Researcher: Let's start with the two sequences.
Target, E2 family protein E from Bacillota: MPLLEDDEQYLTEKGWRFEIHEEPERTLLVIKDYQLPSKFTLDMTDVLIIIPRLYPMNPLDMFWVRPEIRLKASGAYPQAADYFENYLGDRWQRFSRHYQWRPNIDSLESHLRVIQNSLERA
Binder, the starting nanobody: QVQLVETGGGLVQPGGSLRLSCTASGFSISDEVMTWYRQAPGKQRELVAVIGSDGDYTNYTDSVRGRFTISRDNTKNMVYLQMNSLKPEDTAVYYCNVTNSNSWGQGTQVTVSS

Computed backbone of the complex, before any changes:
Amino acid sequence: MPLLEDDEQYLTEKGWRFEIHEEPERTLLVIKDYQLPSKFTLDMTDVLIIIPRLYPMNPLDMFWVRPEIRLKASGAYPQAADYFENYLGDRWQRFSRHYQWRPNIDSLESHLRVIQNSLERA
Amino acid sequence: QVQLVETGGGLVQPGGSLRLSCTASGFSISDEVMTWYRQAPGKQRELVAVIGSDGDYTNYTDSVRGRFTISRDNTKNMVYLQMNSLKPEDTAVYYCNVTNSNSWGQGTQVTVSS
Repeated sequence: MPLLEDDEQYLTEKGWRFEIHEEPERTLLVIKDYQLPSKFTLDMTDVLIIIPRLYPMNPLDMFWVRPEIRLKASGAYPQAADYFENYLGDRWQRFSRHYQWRPNIDSLESHLRVIQNSLERA
Repeated sequence: QVQLVETGGGLVQPGGSLRLSCTASGFSISDEVMTWYRQAPGKQRELVAVIGSDGDYTNYTDSVRGRFTISRDNTKNMVYLQMNSLKPEDTAVYYCNVTNSNSWGQGTQVTVSS
């Protein structure tokens, strides 16, 4: 399924490069070259967001990155980010982050803000 | 192998109740948002209820709100759907799934007939 028109407009206005990989029951959205806080081992990575078919009634939940990232200071994976899953023929680092989803309020935009805050606070 | 098995369906009169169960094996649901769906003959699969990974929120489609209750027991790797005040329009095959999945089990048939 394609992105919602408002979501695609939001991504375009923010200037992110992105890829859309459509499947019957979900869409895999890849944000390319996502800029990372300096505390991580890389300056940038790709971010995967999985969008279920009945979004926004179905929530967005978690996010994944490739290449993998660690904290520079410790060499460790961030909290709840040491699990990997296969998508698009590649291995992606999963960030298990959960929040109360509000279908009439939350969107791709609010989820991306959660992702940014999660990375800043890792 | 990763598997979700739905049980508890059956034939019931209008106004009756059923409790559906979803048993996961081969993976843990404790980190997953879980969803019940239903599909009536000739219709697209629709969302019924959603529950957050630790039960921190639930949502329902309008037609079942107040009548159906989703719950989970992560220690048993199970999700439930309590269906009260059943109506003929609730007749469907009911499926559970992780929100991010692209594969489906066989579901469980619920038939509400007068």
Where on the target does the binder sit, and what holds it there?

Modeller: Everything here, structures and outcomes alike, is computed; no assay stands behind any of it. Residues are numbered straight along each chain, not by an antibody scheme. In the model, the nanobody covers a target surface built from strand residues such as R26, I50, P52 and R94, the loop from L54 to M62, and a second loop that includes H98, Q100, W101 and P103. It is a mixed surface: prolines and aromatics, with charges around the rim.

On the binder, CDR1 uses D31 and E32 near target R94, V33 against P59 and D61, and T35 hydrogen-bonded to N58. In CDR2, V50 meets P59, S53 meets H98, and Y57 covers Q100 and W101. In CDR3, T99 lies against P52, N58 and P59, while N100 and N102 reach I50, R26 and E23. Framework residues Y37, R45 and L47 add contacts with L54, E25, M57 and N58.

Researcher: The first variant pairs T99->I with N100->G, neighbours in CDR3. What happens?

Modeller: It is predicted to destabilize the complex strongly, so the starting design remains the incumbent. T99 touches P52, N58 and P59; N100 makes a backbone hydrogen bond to R26 and rests against I50. The model finds no trustworthy placement for the variant, so its new contacts can't be read. One likely factor is that glycine has no side chain to set against I50, but the two edits aren't separated.

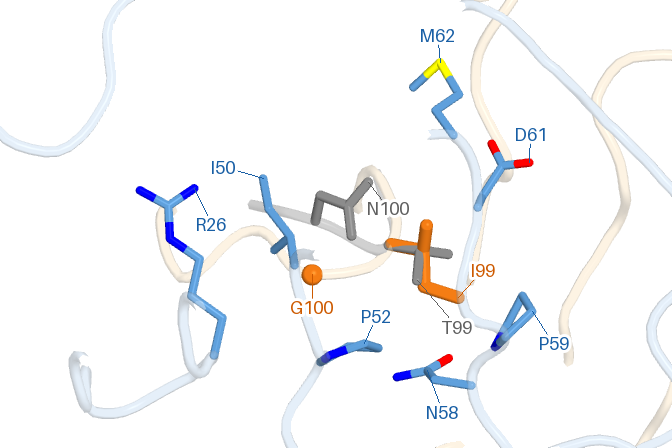
T99->I and N100->G near target residues R26, I50, P52, N58 and P59, with the old side chains gray, the new ones orange and the target blue. These views use one predicted model apiece and draw its polar contacts as dashes; some don't hold up in repeat predictions, and the text doesn't count them.

Researcher: Next, two CDR2 positions: S53->K and Y57->R. Does positive charge suit this side?

Modeller: This variant, too, is predicted to destabilize the complex strongly, and the incumbent stays. S53 sits against H98, and Y57 lies over Q100 and W101. No reliable pose emerges with K53 and R57. Arginine lacks tyrosine's aromatic ring, which probably matters beside W101, though K53 may share the blame.

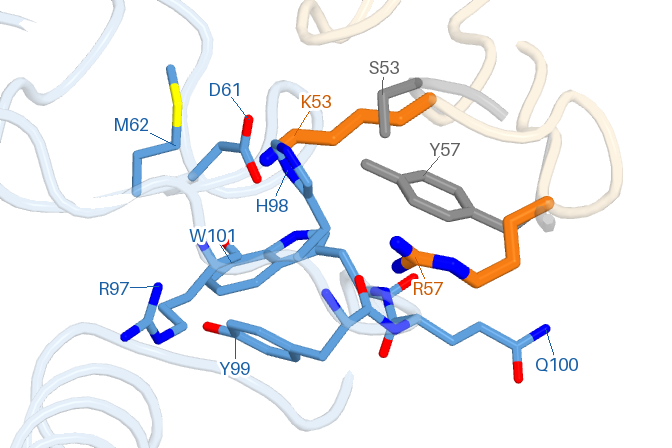
S53->K and Y57->R beside target residues H98, Q100 and W101.

Researcher: Now D31->P in CDR1, together with S101->G in CDR3. How does that pair fare?

Modeller: It is predicted to stabilize the complex, and it becomes the incumbent. That is surprising on contacts alone. D31 has a salt bridge with R94 and hydrogen bonds to S96 and H98, whereas P31 only grazes that area. At the other position, S101 lightly touches E25 and G101 lightly touches R26. The listed contacts don't account for the gain, and it can't be assigned to either edit.

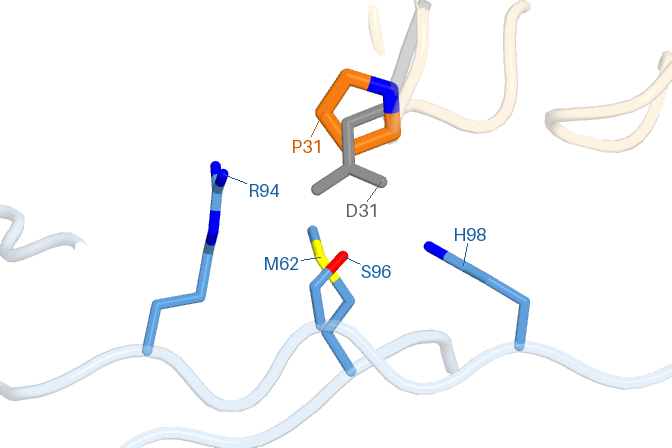
D31->P near target residues M62, R94, S96 and H98.

Researcher: With P31 and G101 in place, the next variant carries E32->S in CDR1 and T99->S in CDR3. Better or worse?

Modeller: Worse: it is predicted to destabilize the complex, though less severely than the first two variants. The incumbent holds. E32 sits close to the target's E85, a like charge, and S32 makes only light contact with D61 and M62. T99's packing against P52, N58 and P59 gives way to a backbone hydrogen bond from S99 to N58. Serine is smaller than threonine, so lost packing is a plausible cause, but this pair alone can't settle it.

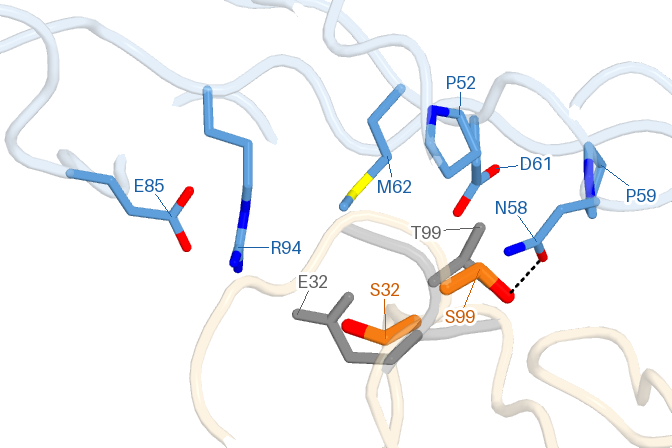
E32->S and T99->S, with target residues P52, N58, P59, D61, M62 and E85 among those drawn.

Researcher: What about T35->S at the end of CDR1, with S53->G in CDR2? Both are small changes.

Modeller: Small on paper, yet predicted to destabilize the complex strongly; the incumbent is unchanged. T35 hydrogen-bonds to N58, and S53 rests against H98. Serine keeps a hydroxyl, so the chemistry at 35 is largely preserved, while glycine removes the side chain facing H98. The variant has no dependable pose, and the contacts don't explain so large a drop.

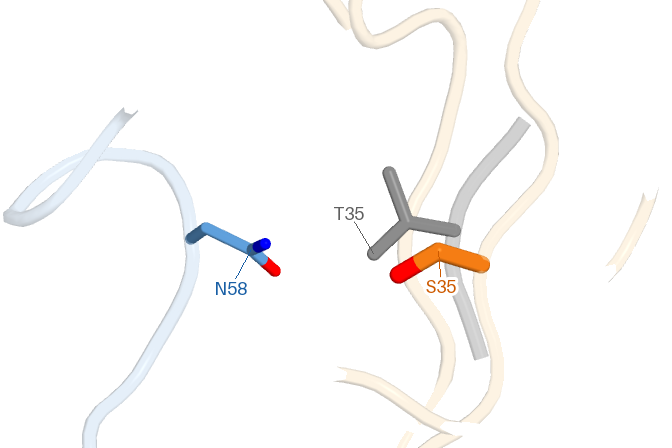
T35->S beside target residue N58.

Researcher: Then P31->L in CDR1 and T99->K in CDR3?

Modeller: A strong destabilization is predicted, and the incumbent stays. P31 has only light contacts here, around D61, M62, R94, S96 and H98. T99 is the more engaged of the two, set against P52, N58 and P59. Lysine is long and charged, so it probably fits poorly beside two prolines. The model again settles on no clear arrangement, which leaves the share due to L31 open.

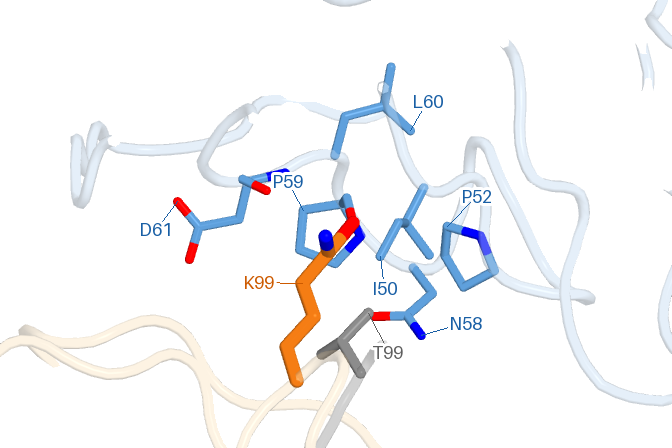
T99->K near target residues I50, P52, N58, P59, L60 and D61.

Researcher: Further along CDR3, G101->N and N102->A come together. What does that do?

Modeller: It is predicted to destabilize the complex strongly, so nothing is carried forward. Here the contacts can be followed. N102 hydrogen-bonds to E23 and lies against R26; A102 touches E25 instead. N101 finds no lasting partner on the target. Contacts also disappear at a distance: Y57 with Q100, N59 with P103, and T99 with P59. Alanine can't make a side-chain hydrogen bond, which likely accounts for the lost link to E23.

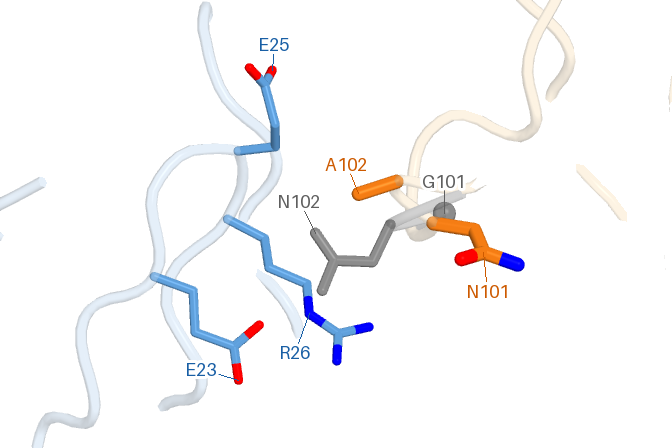
G101->N and N102->A near target residues E23, E25 and R26.

Researcher: Two methionines next, T99->M and N100->M. Could larger, greasier side chains help CDR3?

Modeller: Not according to the model: the variant is predicted to destabilize the complex strongly, and the incumbent remains. The positions are those of the first variant, with T99 against P52, N58 and P59, and N100 near R26 and I50. No convincing pose forms. Methionine is bulkier than either original residue and lacks their polar groups, so a poor fit is a reasonable inference for the pair.

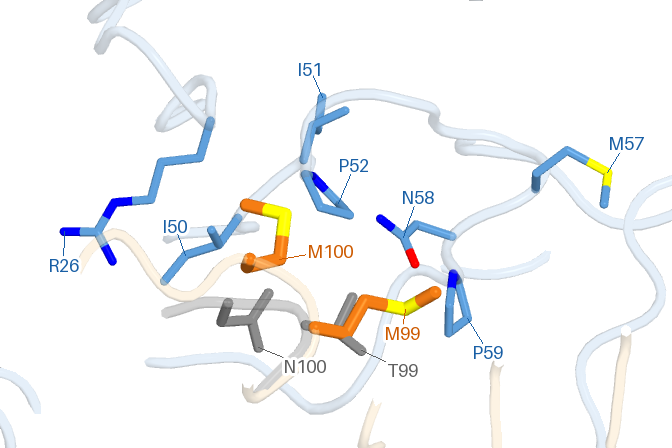
T99->M and N100->M around target residues R26, I50, P52, N58 and P59.

Researcher: E32->S returns, this time with Y57->W in CDR2. Does the new partner matter?

Modeller: This combination is predicted to stabilize the complex, and it becomes the incumbent. W57 keeps tyrosine's partners, Q100 and W101. S32 again only skims D61 and M62, but the negative charge near E85 is gone. Elsewhere, P31 now rests against M62, V33 gains a backbone hydrogen bond to D61, and Y37 packs against N58. Tryptophan's larger aromatic surface may help beside W101. The edits arrive together, so the credit stays shared. Still, E32->S is evidently tolerated in a good variant, which makes T99->S the likelier weak point of the earlier pair.

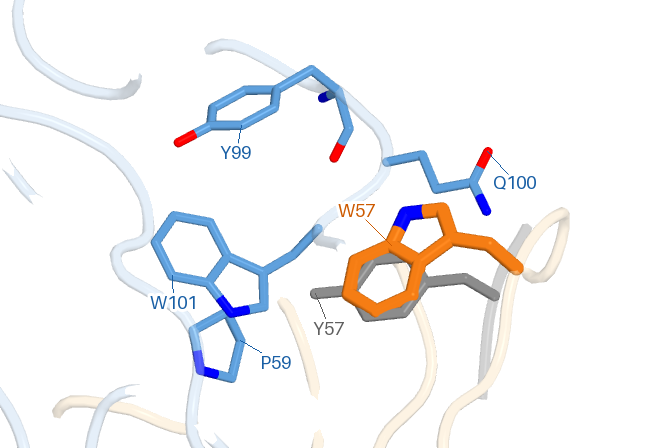
Y57->W against target residues P59, Y99, Q100 and W101.

Researcher: On that new background, P31->Q in CDR1 and N59->F in CDR2?

Modeller: Strongly destabilizing, by prediction; the incumbent stands. P31 leans on M62. N59 hydrogen-bonds through its side chain to the backbone of W101 and sits against P103. In the variant the whole pose shifts, and neither Q31 nor F59 keeps a steady contact. V33's hydrogen bond to D61 and T99's contact with P52 go as well. Phenylalanine can't replace asparagine's side-chain hydrogen bond, which is one probable cost.

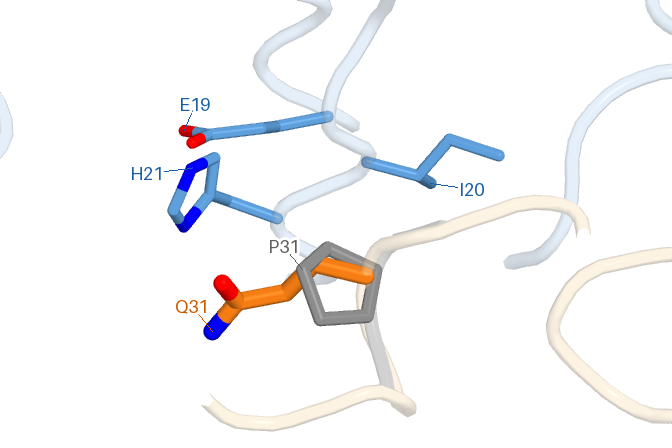
P31->Q, with target residues E19, I20 and H21 drawn.

Researcher: T99->S comes back too, now with S30->V in CDR1. Any different?

Modeller: It is predicted to destabilize the complex strongly, and the incumbent is kept. S30 only skims H98, and V30 has no steady contact. S99 has a much lighter hold on N58 and P59 than T99 has, and it loses P52. The pose moves, taking with it P31's contact with M62, V33's bond to D61 and Y37's packing on N58. As before, serine's smaller size is a likely contributor, with S30->V still confounded.

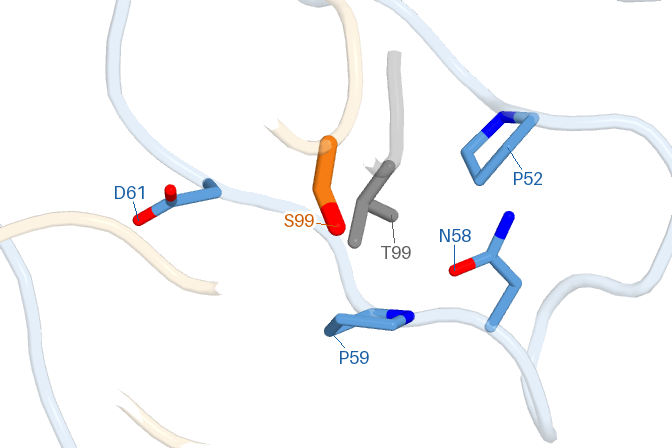
T99->S near target residues P52, N58, P59 and D61.

Researcher: Staying in CDR1, what of S30->G with P31->L?

Modeller: The prediction is a strong destabilization, with no change of incumbent. S30 contributes little, a faint touch on H98, while P31 rests against M62. Nothing reliable can be said about where G30 and L31 end up. Both replacements are more flexible than proline at 31 or serine at 30, so a looser loop is possible, but the contacts themselves don't explain the result.

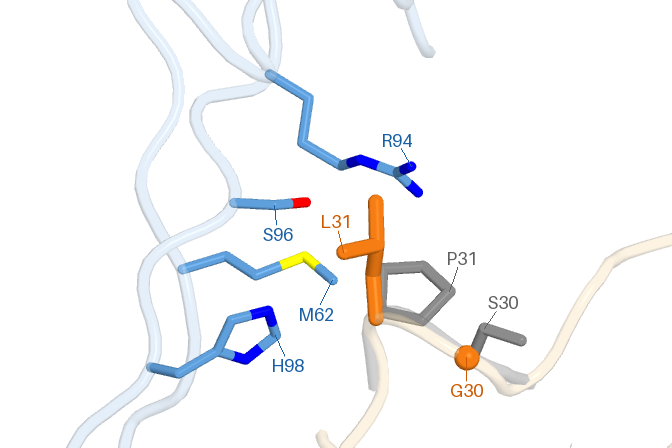
S30->G and P31->L near target residues M62, R94, S96 and H98.

Researcher: Now V33->H in CDR1 with W57->L in CDR2?

Modeller: Again the complex is predicted to be strongly destabilized, and the incumbent stays. V33 packs against P59 and D61 and makes a backbone hydrogen bond to D61; W57 covers Q100 and W101. No firm pose appears for the variant. Leucine is greasy but not aromatic, so the loss of the ring at 57 is a fair suspicion, with H33 a possible second cause.

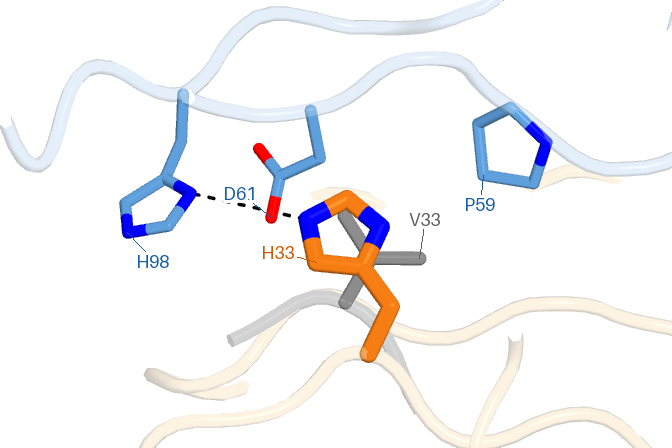
V33->H near target residues P59, D61 and H98.

Researcher: Two asparagines change next: N59->Q in CDR2 and N102->F in CDR3. Is either replaceable?

Modeller: Not in this pairing, which is predicted to destabilize the complex strongly. The incumbent carries on. N59 bonds to the backbone of W101 and touches P103; N102 lies against R26. Glutamine keeps the amide but is longer, while phenylalanine gives up the polar group and adds bulk. That change at 102 looks the more drastic, though without a confident pose this is only an inference.

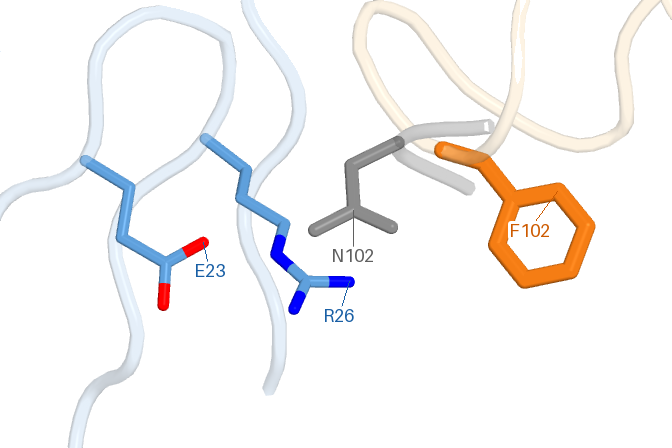
N102->F near target residues E23 and R26.

Researcher: And two glutamines, T35->Q in CDR1 and W57->Q in CDR2?

Modeller: Predicted to destabilize the complex strongly, so the incumbent is untouched. T35 hydrogen-bonds to N58, and W57 spreads over Q100 and W101. The model can't place the variant with confidence. Glutamine is polar and has no ring, making it a doubtful substitute for tryptophan here; Q35 is also much larger than threonine and may add to the trouble.

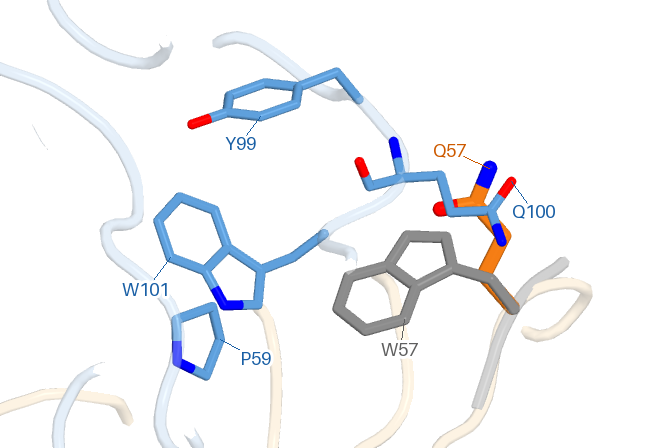
W57->Q beside target residues P59, Y99, Q100 and W101.

Researcher: A gentler pair: V33->I in CDR1 and S53->A in CDR2. What is the verdict?

Modeller: This one is predicted to stabilize the complex and becomes the incumbent. I33 keeps all of V33's contacts, the packing on P59 and D61 and the backbone hydrogen bond to D61. A53 stays against H98 but gives up serine's hydrogen bond to it. Isoleucine's slightly larger greasy side chain may fill the space by P59 better. The variant doesn't show how much each edit contributes, only that losing the S53 bond is affordable in this company.

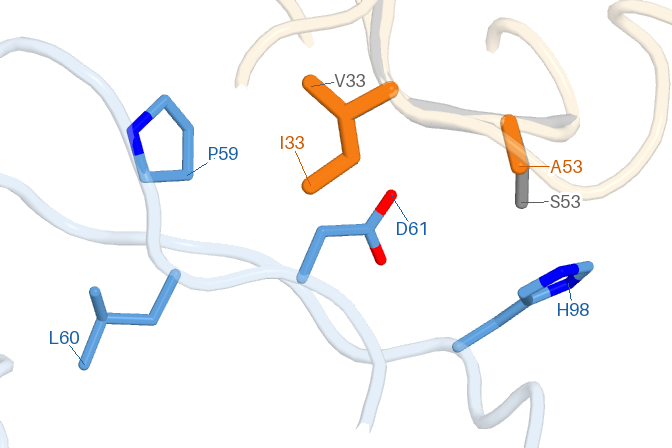
V33->I and S53->A near target residues P59, L60, D61 and H98.

Researcher: Then I33->L in CDR1, with T99->I tried again in CDR3?

Modeller: The variant is predicted to destabilize the complex strongly, leaving the incumbent in place. L33 still packs on P59 and D61 but loses the backbone hydrogen bond to D61. I99 touches the same three residues as T99: P52, N58 and P59. Other losses are P31 with M62, Y37 with N58, and N100's side-chain bond to the backbone of D61. Leucine branches at a different point from isoleucine, so shape may matter at 33. The contacts at 99 reveal no fault of their own.

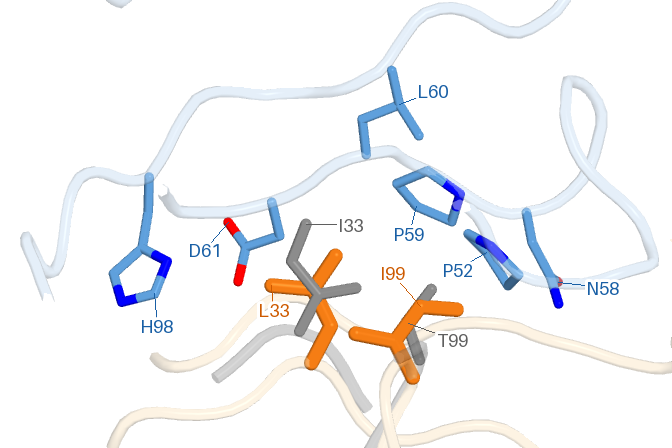
I33->L and T99->I near target residues P52, N58, P59, L60 and D61.

Researcher: And W57->I with N59->M, both in CDR2?

Modeller: It is predicted to destabilize the complex strongly, and the incumbent is retained. W57 covers Q100 and W101; N59 bonds to the backbone of W101 and meets P103. The variant yields no trustworthy pose. Isoleucine has no aromatic ring and methionine can't match asparagine's amide, so both edits plausibly cost something around W101.

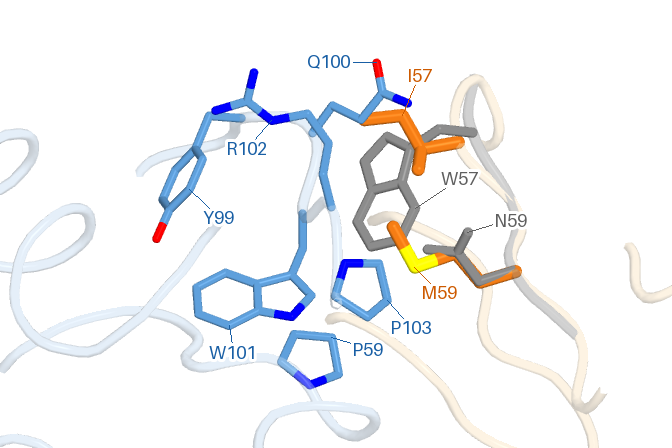
W57->I and N59->M near target residues Q100, W101 and P103.

Researcher: So which design finishes as the overall best?

Modeller: The one with D31->P, E32->S, V33->I, S53->A, Y57->W and S101->G. Against the start, it is predicted to stabilize the complex strongly, and its modelled interface is confident.
Final binder: QVQLVETGGGLVQPGGSLRLSCTASGFSISPSIMTWYRQAPGKQRELVAVIGADGDWTNYTDSVRGRFTISRDNTKNMVYLQMNSLKPEDTAVYYCNVTNGNSWGQGTQVTVSS

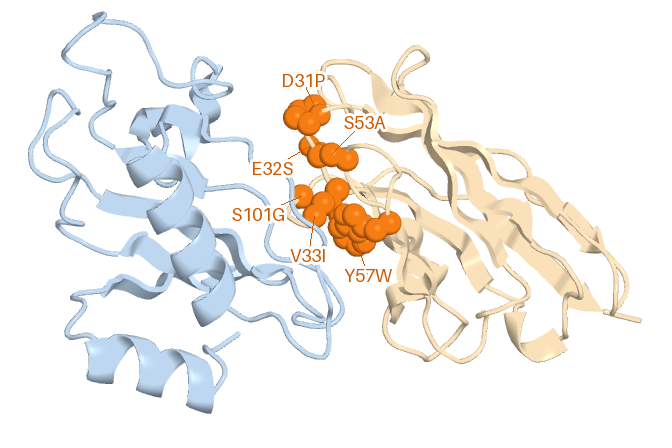
The whole final complex, target pale blue and binder pale orange, with the side chains that differ from the start shown as orange spheres.

Researcher: What does this target want from a binder, then?

Modeller: The predictions favor a broad aromatic at 57, over Q100 and W101. Tryptophan appears in a stabilizing variant, while R, L, Q and I all appear in strongly destabilizing ones. Beside it, N59 is best kept: F, Q and M all fare badly, always with a partner edit.

At 33, they favor a compact, branched greasy residue against P59 and D61. Valine works, isoleucine is in the final design, and H and L sit in losing pairs. At 99, threonine is the safest choice: I, S, K and M all lose, even where I99 keeps the contacts. T35, N100 and N102 also look worth preserving, since every variant that changes them is predicted to be worse. N102's polar side chain suits E23 and R26.

At 53, small is favored but not empty: alanine is accepted near H98, while K and G fall in losing variants. At 31, proline does better than L or Q, and the aspartate's salt bridge proves dispensable. Serine at 32 avoids a like charge near E85.

What to avoid is long or charged side chains against the prolines, and non-aromatic replacements beside W101. Nearly all of this comes from paired edits, so each position's lesson is a lean, not a proof, and whether the final design binds at all is still unknown.